Side-chain swaps in an antibody Fv against a Thermococcaceae cyclase

The target is a cyclase from Thermococcaceae, or possibly one domain of it: MKLVDLSMSLSKETPTYPGDPKVEIKPWASIGKDGYYMNALSFGEHSGTHVDAPAHFIKSGATIEEVPLERFMGNALVIDVSNLPPKAEITRGVLLDKLGGREVKDKIVLIYTGYSKKAKSEEWRGLSRDGAELLVELSIKAVGIDAPSIDHDFEAHKALLANKVLIFENLINLEKLIGKEFTFIAFPLKIKNGSGSPVRAVAILED

The starting binder is an Fv with heavy and light variable domains: VH: QVQLQESGPGLVEPSGTLSLTCAVSGGPMGDGYFWTWVRQTPGTGLEWIGEISNNESTNYNPSLKSRVTISVDKSKNQFSLKLSSVIAADTAAYYCARAHAYIIAIDYWGQGTLVTVSS VL: DIQMTQSPSSLSASVGDRVSITCRASQNIYEKLNWYQQKPGKAPKLLINAASDLQSGVPSRVSGSGSGTDFTLTISSLQSEDFATYYCQQGRLRRYTFGQGTKVEIK

A model of the two together, with the target as the first chain:
């Protein structure tokens, strides 16, 4: 059994979606002064590697603590869209091509755009609404992406979350998983009435 | 209730730097918004210049990106615009504004200030 | 980038007239279209977001409609305070683009 960490560090340098709360980590106690070490944390629910609950965009949608635990884990695979032309969206046609007839019902589909490998603040490639609708039609369990957001206009968010398809964002190390099937696990904090949560996302490889 | 007020020089020499400050009153600069600059000329109409978020992420109009710097000073409840290497075509009314992060609309505008690029 | 084209560039009308202004996006923006009113010497003012959602304080004679690429702003019975320039703006992408404006003038 081998674990691959799919999570970025959570620190004051962690990029957040523009306009969202910053990640703050304030010293609270040190061993030398206080006999223990502790920080106080402040961050938005969608900070770093995180999951979106239906409540993020859907009125009366489930809050993060209401989502059944089995929704945060399952058999997963990576789709590589890193070689698309600049600014090309991840459309229904792109997904049909990259899936190549593979069965994805009840699986977690992770989209590798290449954004996580680049140090630039360039635009990331987003999932179009018709792409999101295809994933819903295929009955996937959840979708993930190695970018700050699954889309730019929130239409993909709405289509996915209205159909209880969870969204994992800011994943890293997805390129290490191309061509493999694995178990994905990413549990949230149990935030009452939360719209989402940072997660520690991991892949479990049996061989 | 939020109010925005532009200030800065109304006249800038060619090749100089246009520098404006926007004071935000009626509340702190909060999460969920972008702080935005827009300019207006009779020839180009309304043109978005760029914006800065509460976490200091910037997003600039590609046509201006090489010359634009937008910054925020949360302790003064202000944000600013610098446009370098100005030319006559940069003569415009400059507005500071507040944009909603998720609706992508500008809900509060400053009164605007005319900046003339003239030798 | 999403280009926004307004029509007409200007129109002349009398108090009580019904006027319509159209805005076309170069690509699908769903319902994500905003309308602004600007009076001379004043900043623009947001009237409508999401194609049809009126801002607080906007009179009911002002309405918006459309989706996809074609949008319309309608003033059902023009009043003296409605003579202004109107701009559309796509709200789909954070690279804000505006229509060139439509000036509504007294006939």
């Amino acid at each position: 059994m081998k674990l691959v960490d799919l999570s970025m560090s959570l620190s004051k340098e962690t990029p957040t979606y523009p306009g969202d709360p910053k990640v703050e980590i304030k010293p609270w106690a040190s061993i030398g002064k206080d006999g223990y070490y502790m920080n106080a944390l402040s961050f938005g629910e969608h900070s770093g590697t995180h999951v979106d609950a239906p409540a993020h965009f859907i009125k009366s949608g489930a809050t993060i603590e209401e989502v059944p635990l089995e929704r945060f884990m399952g058999n997963a695979l990576v789709i590589d869209v890193s070689n698309l032309p600049p600014k090309a969206e991840i459309t229904r046609g792109v997904l049909l091509d990259k899936l190549g007839g593979r069965e994805v019902k009840d699986k977690i589909v992770l989209i590798y755009t290449g954004y996580s490998k680049k140090a630039k603040s360039e635009e990331w490639r987003g999932l179009s609404r018709d792409g999101a609708e295809l994933l819903v039609e295929l009955s996937i369990k959840a979708v993930g992406i190695d970018a700050p957001s699954i889309d730019h206009d929130f239409e993909a968010h709405k289509a996915l979350l209205a159909n209880k398809v969870l969204i994992f964002e800011n994943l890293i190390n997805l390129e290490k998983l191309i061509g493999k099937e694995f178990t994905f696990i990413a549990f949230p904090l149990k935030i009452k009435n939360g719209s989402g949560s940072p997660v520690r996302a991991v892949a479990i490889l049996e061989d | 209730q939020v109010q925005l007020q532009e200030s800065g020089p109304g006249l800038v020499e060619p090749s100089g730097t246009l520098s404006l400050t926007c004071a935000v009153s009626g509340g702190p600069m909060g999460d969920g918004y972008f702080w935005t600059w827009v300019r207006q000329t009779p020839g180009t109409g309304l043109e978005w210049i760029g914006e800065i978020s509460n976490n200091e992420s910037t997003n600039y109009n590609p046509s201006l990106k090489s010359r634009v710097t937008i910054s925020v000073d949360k302790s003064k409840n202000q944000f600013s615009l610098k446009l370098s290497s100005v030319i006559a075509a940069d003569t415009a009314a400059y507005y500071c504004a507040r944009a909603h992060a998720y609706i992508i609309a500008i809900d509060y505008w400053g009164q605007g200030t005319l900046v003339t690029v003239s030798s | 980038d999403i280009q926004m084209t307004q029509s007409p560039s200007s129109l002349s009308a009398s108090v009580g007239d019904r006027v319509s202004i159209t805005c076309r996006a170069s690509q699908n923006i769903y319902e994500k279209l905003n309308w602004y009113q600007q009076k001379p010497g004043k900043a623009p003012k947001l009237l409508i977001n999401a194609a049809s959602d009126l801002q607080s304080g906007v009179p009911s004679r002002v309405s918006g409609s459309g989706s996809g690429t074609d949008f319309t702003l309608t003033i059902s019975s023009l009043q003296s305070e409605d003579f202004a320039t109107y701009y559309c703006q796509q709200g789909r992408l954070r690279r804000y683009t505006f229509g060139q404006g439509t000036k509504v003038e007294i006939k």

The site considered here is mostly loop. It includes the stretch from Pro15 to Asp20, Lys22, Lys87, Glu89, Ser121 to Glu123 and His152 to Phe154, with Phe57, Arg129, Asp130 and Glu155 contributed by helices. Antibody residues are labelled heavy or light and numbered sequentially along each chain; unlabelled residues belong to the target.

Every structure and binding outcome described here is computed rather than measured. Each mutant is made from, and compared with, the best design so far, called the current lead. Initially this is the starting Fv, which cannot be placed reliably on the target.

The first mutant pairs heavy D31Y with light Y30I and ranks lower. One CDR1 loop exchanges an acid for an aromatic ring, and the other a ring for a branched aliphatic group. With neither design dependably docked, contacts cannot explain the result.

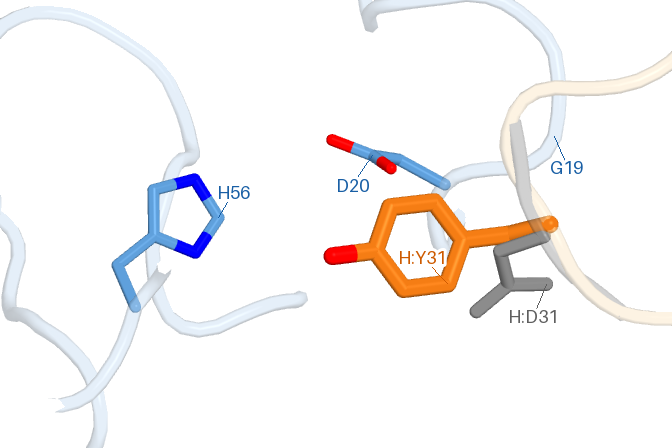
Heavy D31Y near target Gly19, Asp20 and His56, with the old binder laid onto the new pose; in all close-ups the old side chain is gray, the new one orange and target residues blue. Only one of the repeated predictions is pictured each time, with dashes for its possible hydrogen bonds; the discussion ignores those that don't recur across predictions.

Heavy Y102E with light L93F reduces predicted binding. These swaps put a negative charge in CDR-H3 and a larger hydrophobe in CDR-L3, and the placement remains uncertain.

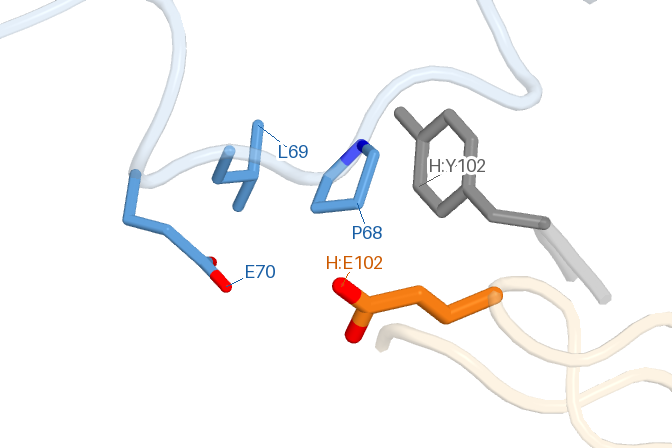
Heavy Y102E near target Pro68, Leu69 and Glu70, with the old binder laid onto the new pose.

Heavy F34L and heavy N55G together rank lower. CDR-H1 loses an aromatic ring and CDR-H2 an amide, but there is no trustworthy interface in which to read either change.

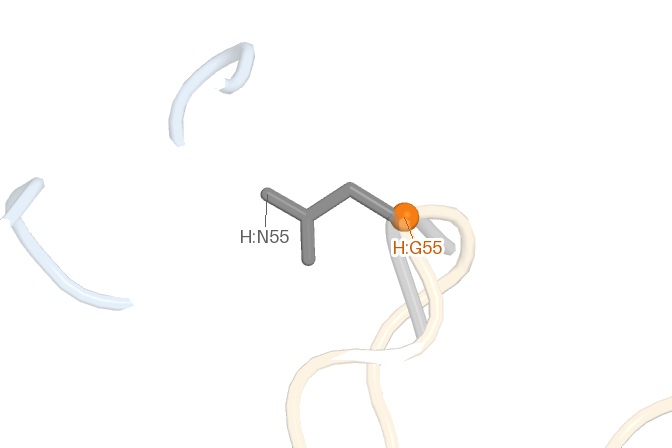
Heavy N55G, with the old binder laid onto the new pose and no target residue near enough to draw.

The combination of heavy Y102D and light K32Y is predicted to bind more weakly. It places a shorter acid in CDR-H3 and removes a positive charge from CDR-L1, leaving the binding mode unresolved.

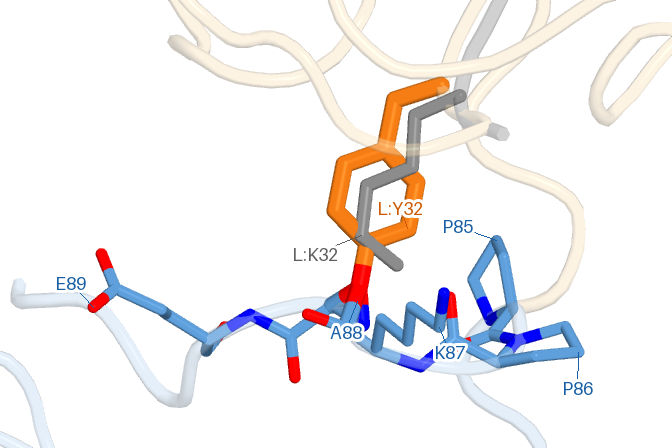
Light K32Y beside target Pro85 to Glu89, with the old binder laid onto the new pose.

With light Y30F and light L93Q, predicted binding is reduced. CDR-L1 gives up a hydroxyl and CDR-L3 gains a polar amide, and no reliable contacts emerge.

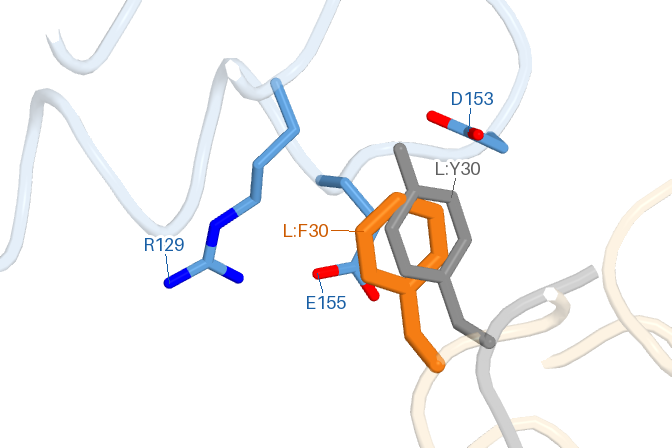
Light Y30F with target Arg129, Asp153 and Glu155.

A mutant carrying heavy G32Y, heavy S57T and light R92V ranks lower. It adds bulk to CDR-H1, a methyl group to CDR-H2 and a neutral side chain to CDR-L3. Its docking is also doubtful, so the starting Fv remains the current lead.

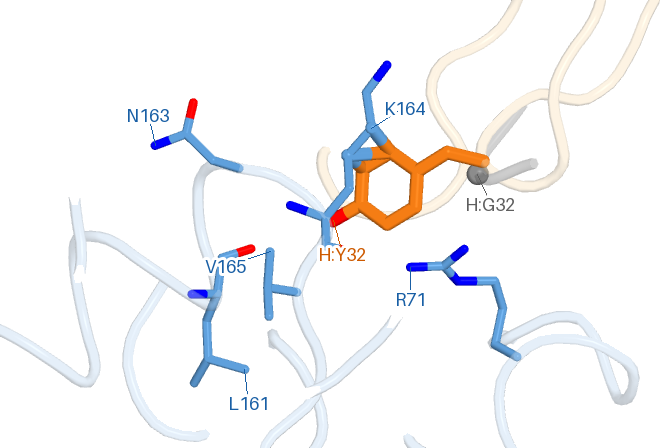
Heavy G32Y near target Arg71, Leu161 and Asn163 to Val165, with the old binder laid onto the new pose.

Heavy Y102R improves predicted binding and becomes the current lead. Where the tyrosine version has no settled orientation, the Fv now docks with heavy Arg102 lying against Tyr17 and forming a salt bridge with Asp20. Arginine suits such a spot because its long stem and flat guanidinium group can cover a ring while the charge meets a carboxylate. This single swap suggests that charge pairing helps fix the pose, consistent with the lower rank of both mutants that carry an acid here, although each has a second swap.

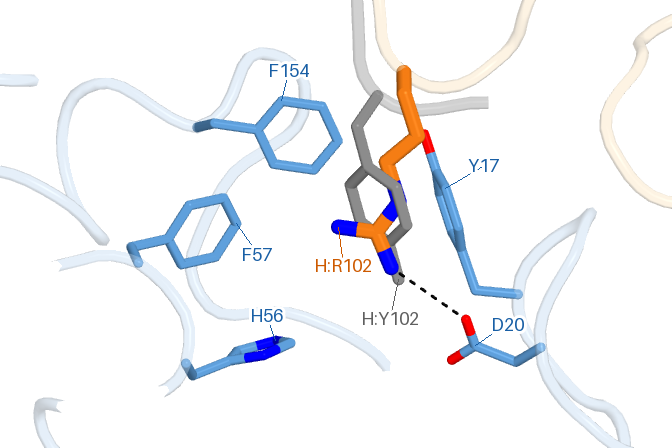
Heavy Y102R with target Tyr17, Asp20, His56, Phe57 and Phe154.

Heavy A101S with light R95L is predicted to stabilize the complex, and both are kept. In CDR-H3, heavy Ser101 retains the alanine's backbone hydrogen bond to Tyr17 and its packing against Tyr17 and Pro18, and adds a hydrogen bond to the Pro18 backbone. In CDR-L3, light Arg95 touches Lys87 and pairs with Glu123, whereas the leucine has no persistent partner. Heavy Lys65, in the framework, takes over the salt bridge to Glu123. The gain could reflect the added hydrogen bond or the removal of a positive charge from beside Lys87.

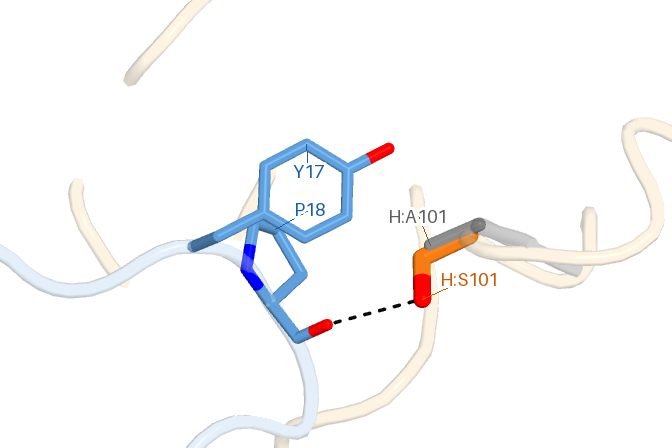
Heavy A101S with target Tyr17 and Pro18.

Heavy S53A and light K32N give a mutant that ranks higher and takes over as the current lead. In CDR-H2, the serine only grazes Pro18, while the alanine rests against it, a sensible match of methyl group and nonpolar ring. Light Lys32 contacts Asp153, hydrogen bonds to its backbone and pairs with Glu155, but also lies near the like charge of Lys158. The asparagine simply hydrogen bonds to Glu155. Better packing or relief of repulsion may outweigh the lost salt bridge, but the two swaps cannot be separated.

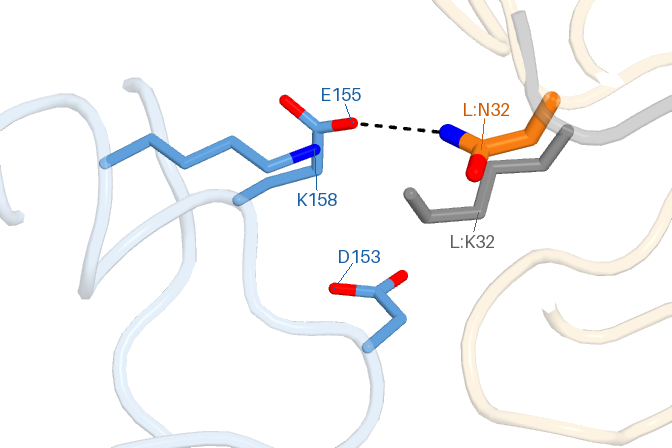
Light K32N with target Asp153, Glu155 and Lys158.

Heavy M29I, heavy A105L and light L93G are together predicted to destabilize the complex. Neither heavy position engages the target steadily, before or after. Light Leu93, however, leans on Glu89 and hydrogen bonds through its backbone to Asp153, and glycine keeps neither interaction. The Fv shifts: heavy Asn54 reaches Gly19 and Asp20, while heavy Asp31 and heavy Ser101 lose their backbone bonds to Gly19 and Tyr17, and heavy Lys65 leaves Glu123. A more flexible CDR-L3 is one plausible cause.

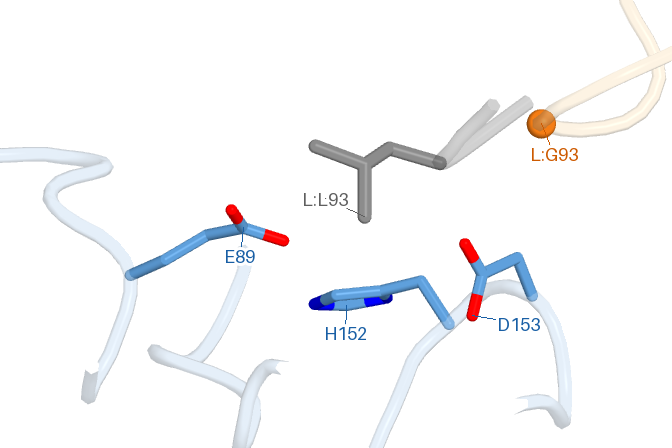
Light L93G with target Glu89, His152 and Asp153.

Heavy I104L with heavy A105L ranks far lower. Leucine at heavy 104 covers Asp153 and Phe154 as isoleucine does, and heavy 105 still has no lasting target contact. Nearby, heavy Ser101 loses its packing on Tyr17 and its hydrogen bond to Pro18, and the backbone bond to Gly19 passes from heavy Asp31 to heavy Gly32. New contacts from heavy Ser57 to Pro18 and heavy Arg102 to His56 evidently do not compensate. Extra bulk at heavy 105 may distort CDR-H3, though the direct contacts of the swapped residues do not explain so large a drop.

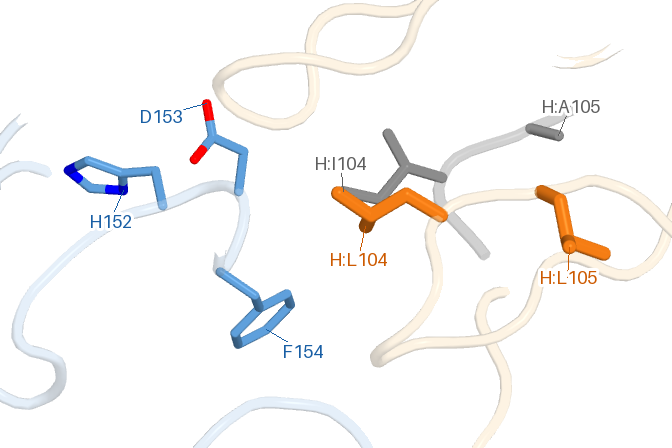
Heavy I104L and heavy A105L with target His152, Asp153 and Phe154.

Heavy F34L with light N32K is predicted to bind more weakly. The phenylalanine sits against Pro18, which leucine scarcely reaches. The restored lysine regains Asp153 and the Glu155 salt bridge, along with its proximity to Lys158. Light Leu93 picks up packing with His152 and Asp153, but heavy Ser101 loses its hold on Tyr17, and the Gly19 bond again moves to heavy Gly32. Aromatic rings stack well on proline, so losing the ring may matter, as may the returning charge repulsion.

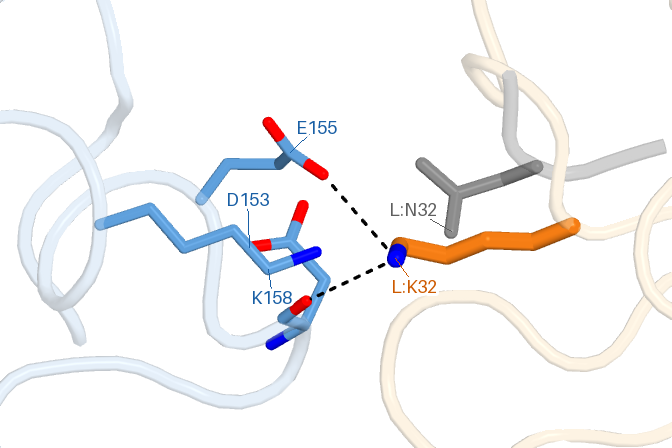
Light N32K with target Asp153, Glu155 and Lys158.

Predicted binding is improved by heavy S101A, heavy I104L and light L93N, and all three pass into the current lead. Heavy Ala101 gives up the hydrogen bond to Pro18 but otherwise holds Tyr17 and Pro18 as before, and heavy Leu104 stays on Asp153 and Phe154. Light Asn93 preserves the leucine's contacts with Glu89 and Asp153, and its polar side chain allows a new hydrogen bond to the Lys87 backbone. Heavy Phe34 extends onto Tyr17, light Arg92 trades Asp153 for Asp130 and meets Glu89, and light Asn32 releases Glu155. No single swap can take the credit. Still, the serine hydroxyl appears dispensable and heavy Leu104 tolerable here, which casts more suspicion on heavy A105L in the earlier pair.

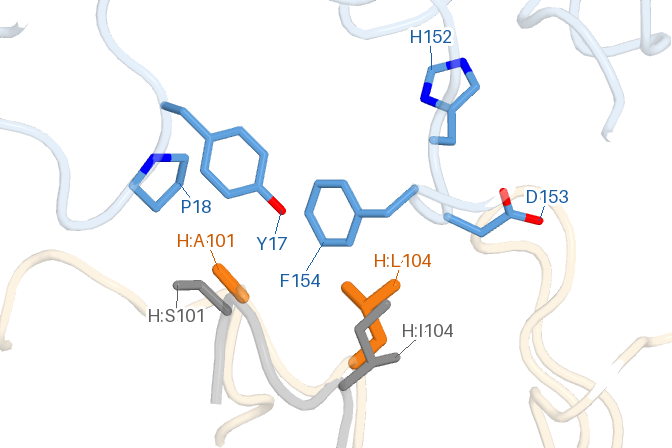
Heavy S101A and heavy I104L with target Tyr17, Pro18 and His152 to Phe154.

Light Y30G leaves predicted binding essentially unchanged and is not retained. The tyrosine lies across Arg129 and Glu155, while glycine only brushes Glu155. Light Leu95 also loses a contact with Lys87 that it makes in the current lead. These contacts seem to contribute little overall.

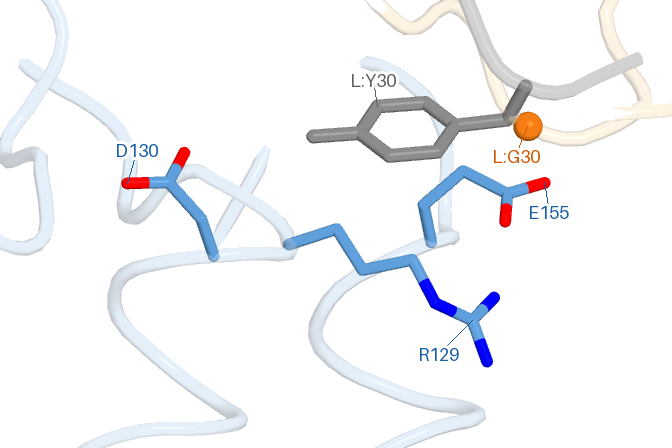
Light Y30G with target Arg129, Asp130 and Glu155.

Heavy D31E with light R94P sharply reduces predicted binding. In the current lead, heavy Asp31 hydrogen bonds to the Gly19 backbone and pairs with Lys22, while light Arg94 pairs with Glu122 and rests on His152. The mutant can no longer be docked with confidence. Glutamate keeps the charge but lengthens its reach, and proline removes a charge and constrains CDR-L3; either could be responsible.

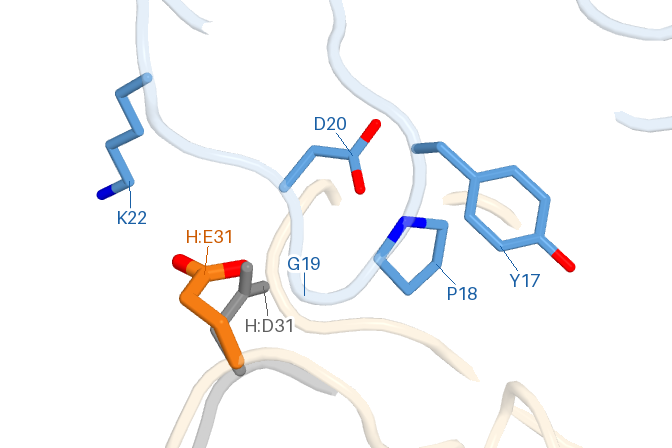
Heavy D31E with target Tyr17 to Asp20 and Lys22.

The best design overall carries heavy S53A, Y102R and I104L with light K32N, L93N and R95L. It ranks far higher than the starting Fv and has a confidently predicted interface: VH: QVQLQESGPGLVEPSGTLSLTCAVSGGPMGDGYFWTWVRQTPGTGLEWIGEIANNESTNYNPSLKSRVTISVDKSKNQFSLKLSSVIAADTAAYYCARAHARILAIDYWGQGTLVTVSS VL: DIQMTQSPSSLSASVGDRVSITCRASQNIYENLNWYQQKPGKAPKLLINAASDLQSGVPSRVSGSGSGTDFTLTISSLQSEDFATYYCQQGRNRLYTFGQGTKVEIK

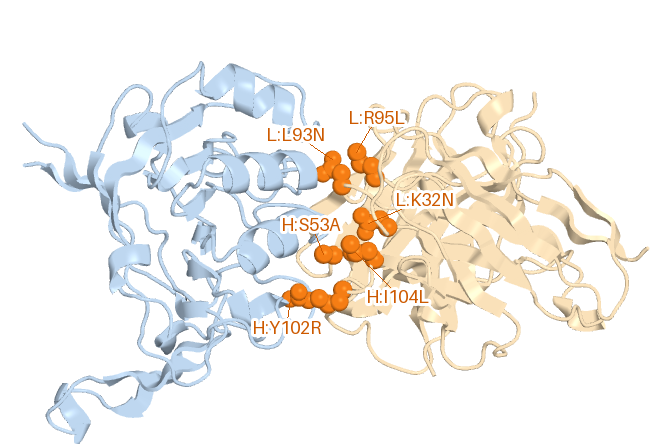
The whole final complex, with the target pale blue, the binder pale orange and side chains that differ from the start as orange spheres.

The predictions favor a binder that wraps the Tyr17 to Asp20 loop with its heavy chain. The clearest preference is for arginine at heavy 102, against Tyr17 and Phe154 and paired with Asp20. Around it, the favored arrangement has an aromatic ring at heavy 34 and small residues at heavy 53 and 101 near Pro18, aspartate at heavy 31 for Gly19 and Lys22, and an aliphatic side chain at heavy 104 over Asp153 and Phe154.

The target's other acids are met by positive or polar groups in the model: light Arg92 at Glu89 and Asp130, light Arg94 and heavy Ser57 at Glu122, and heavy Lys65 at Glu123. Light Asn93 and heavy Asn59 offer hydrogen bonds to Lys87. Neutral residues are favored at light 32 and 95, near Lys158 and Lys87, while the ring at light 30 appears optional. Light Glu31 remains close to the like charge of Glu155, and no swap tests it.

The predictions disfavor mutants with acids at heavy 102, leucine at heavy 34 or 105, glycine at light 93, or glutamate at heavy 31 together with proline at light 94. Each of these appears only alongside other swaps, so they are cautions rather than isolated effects.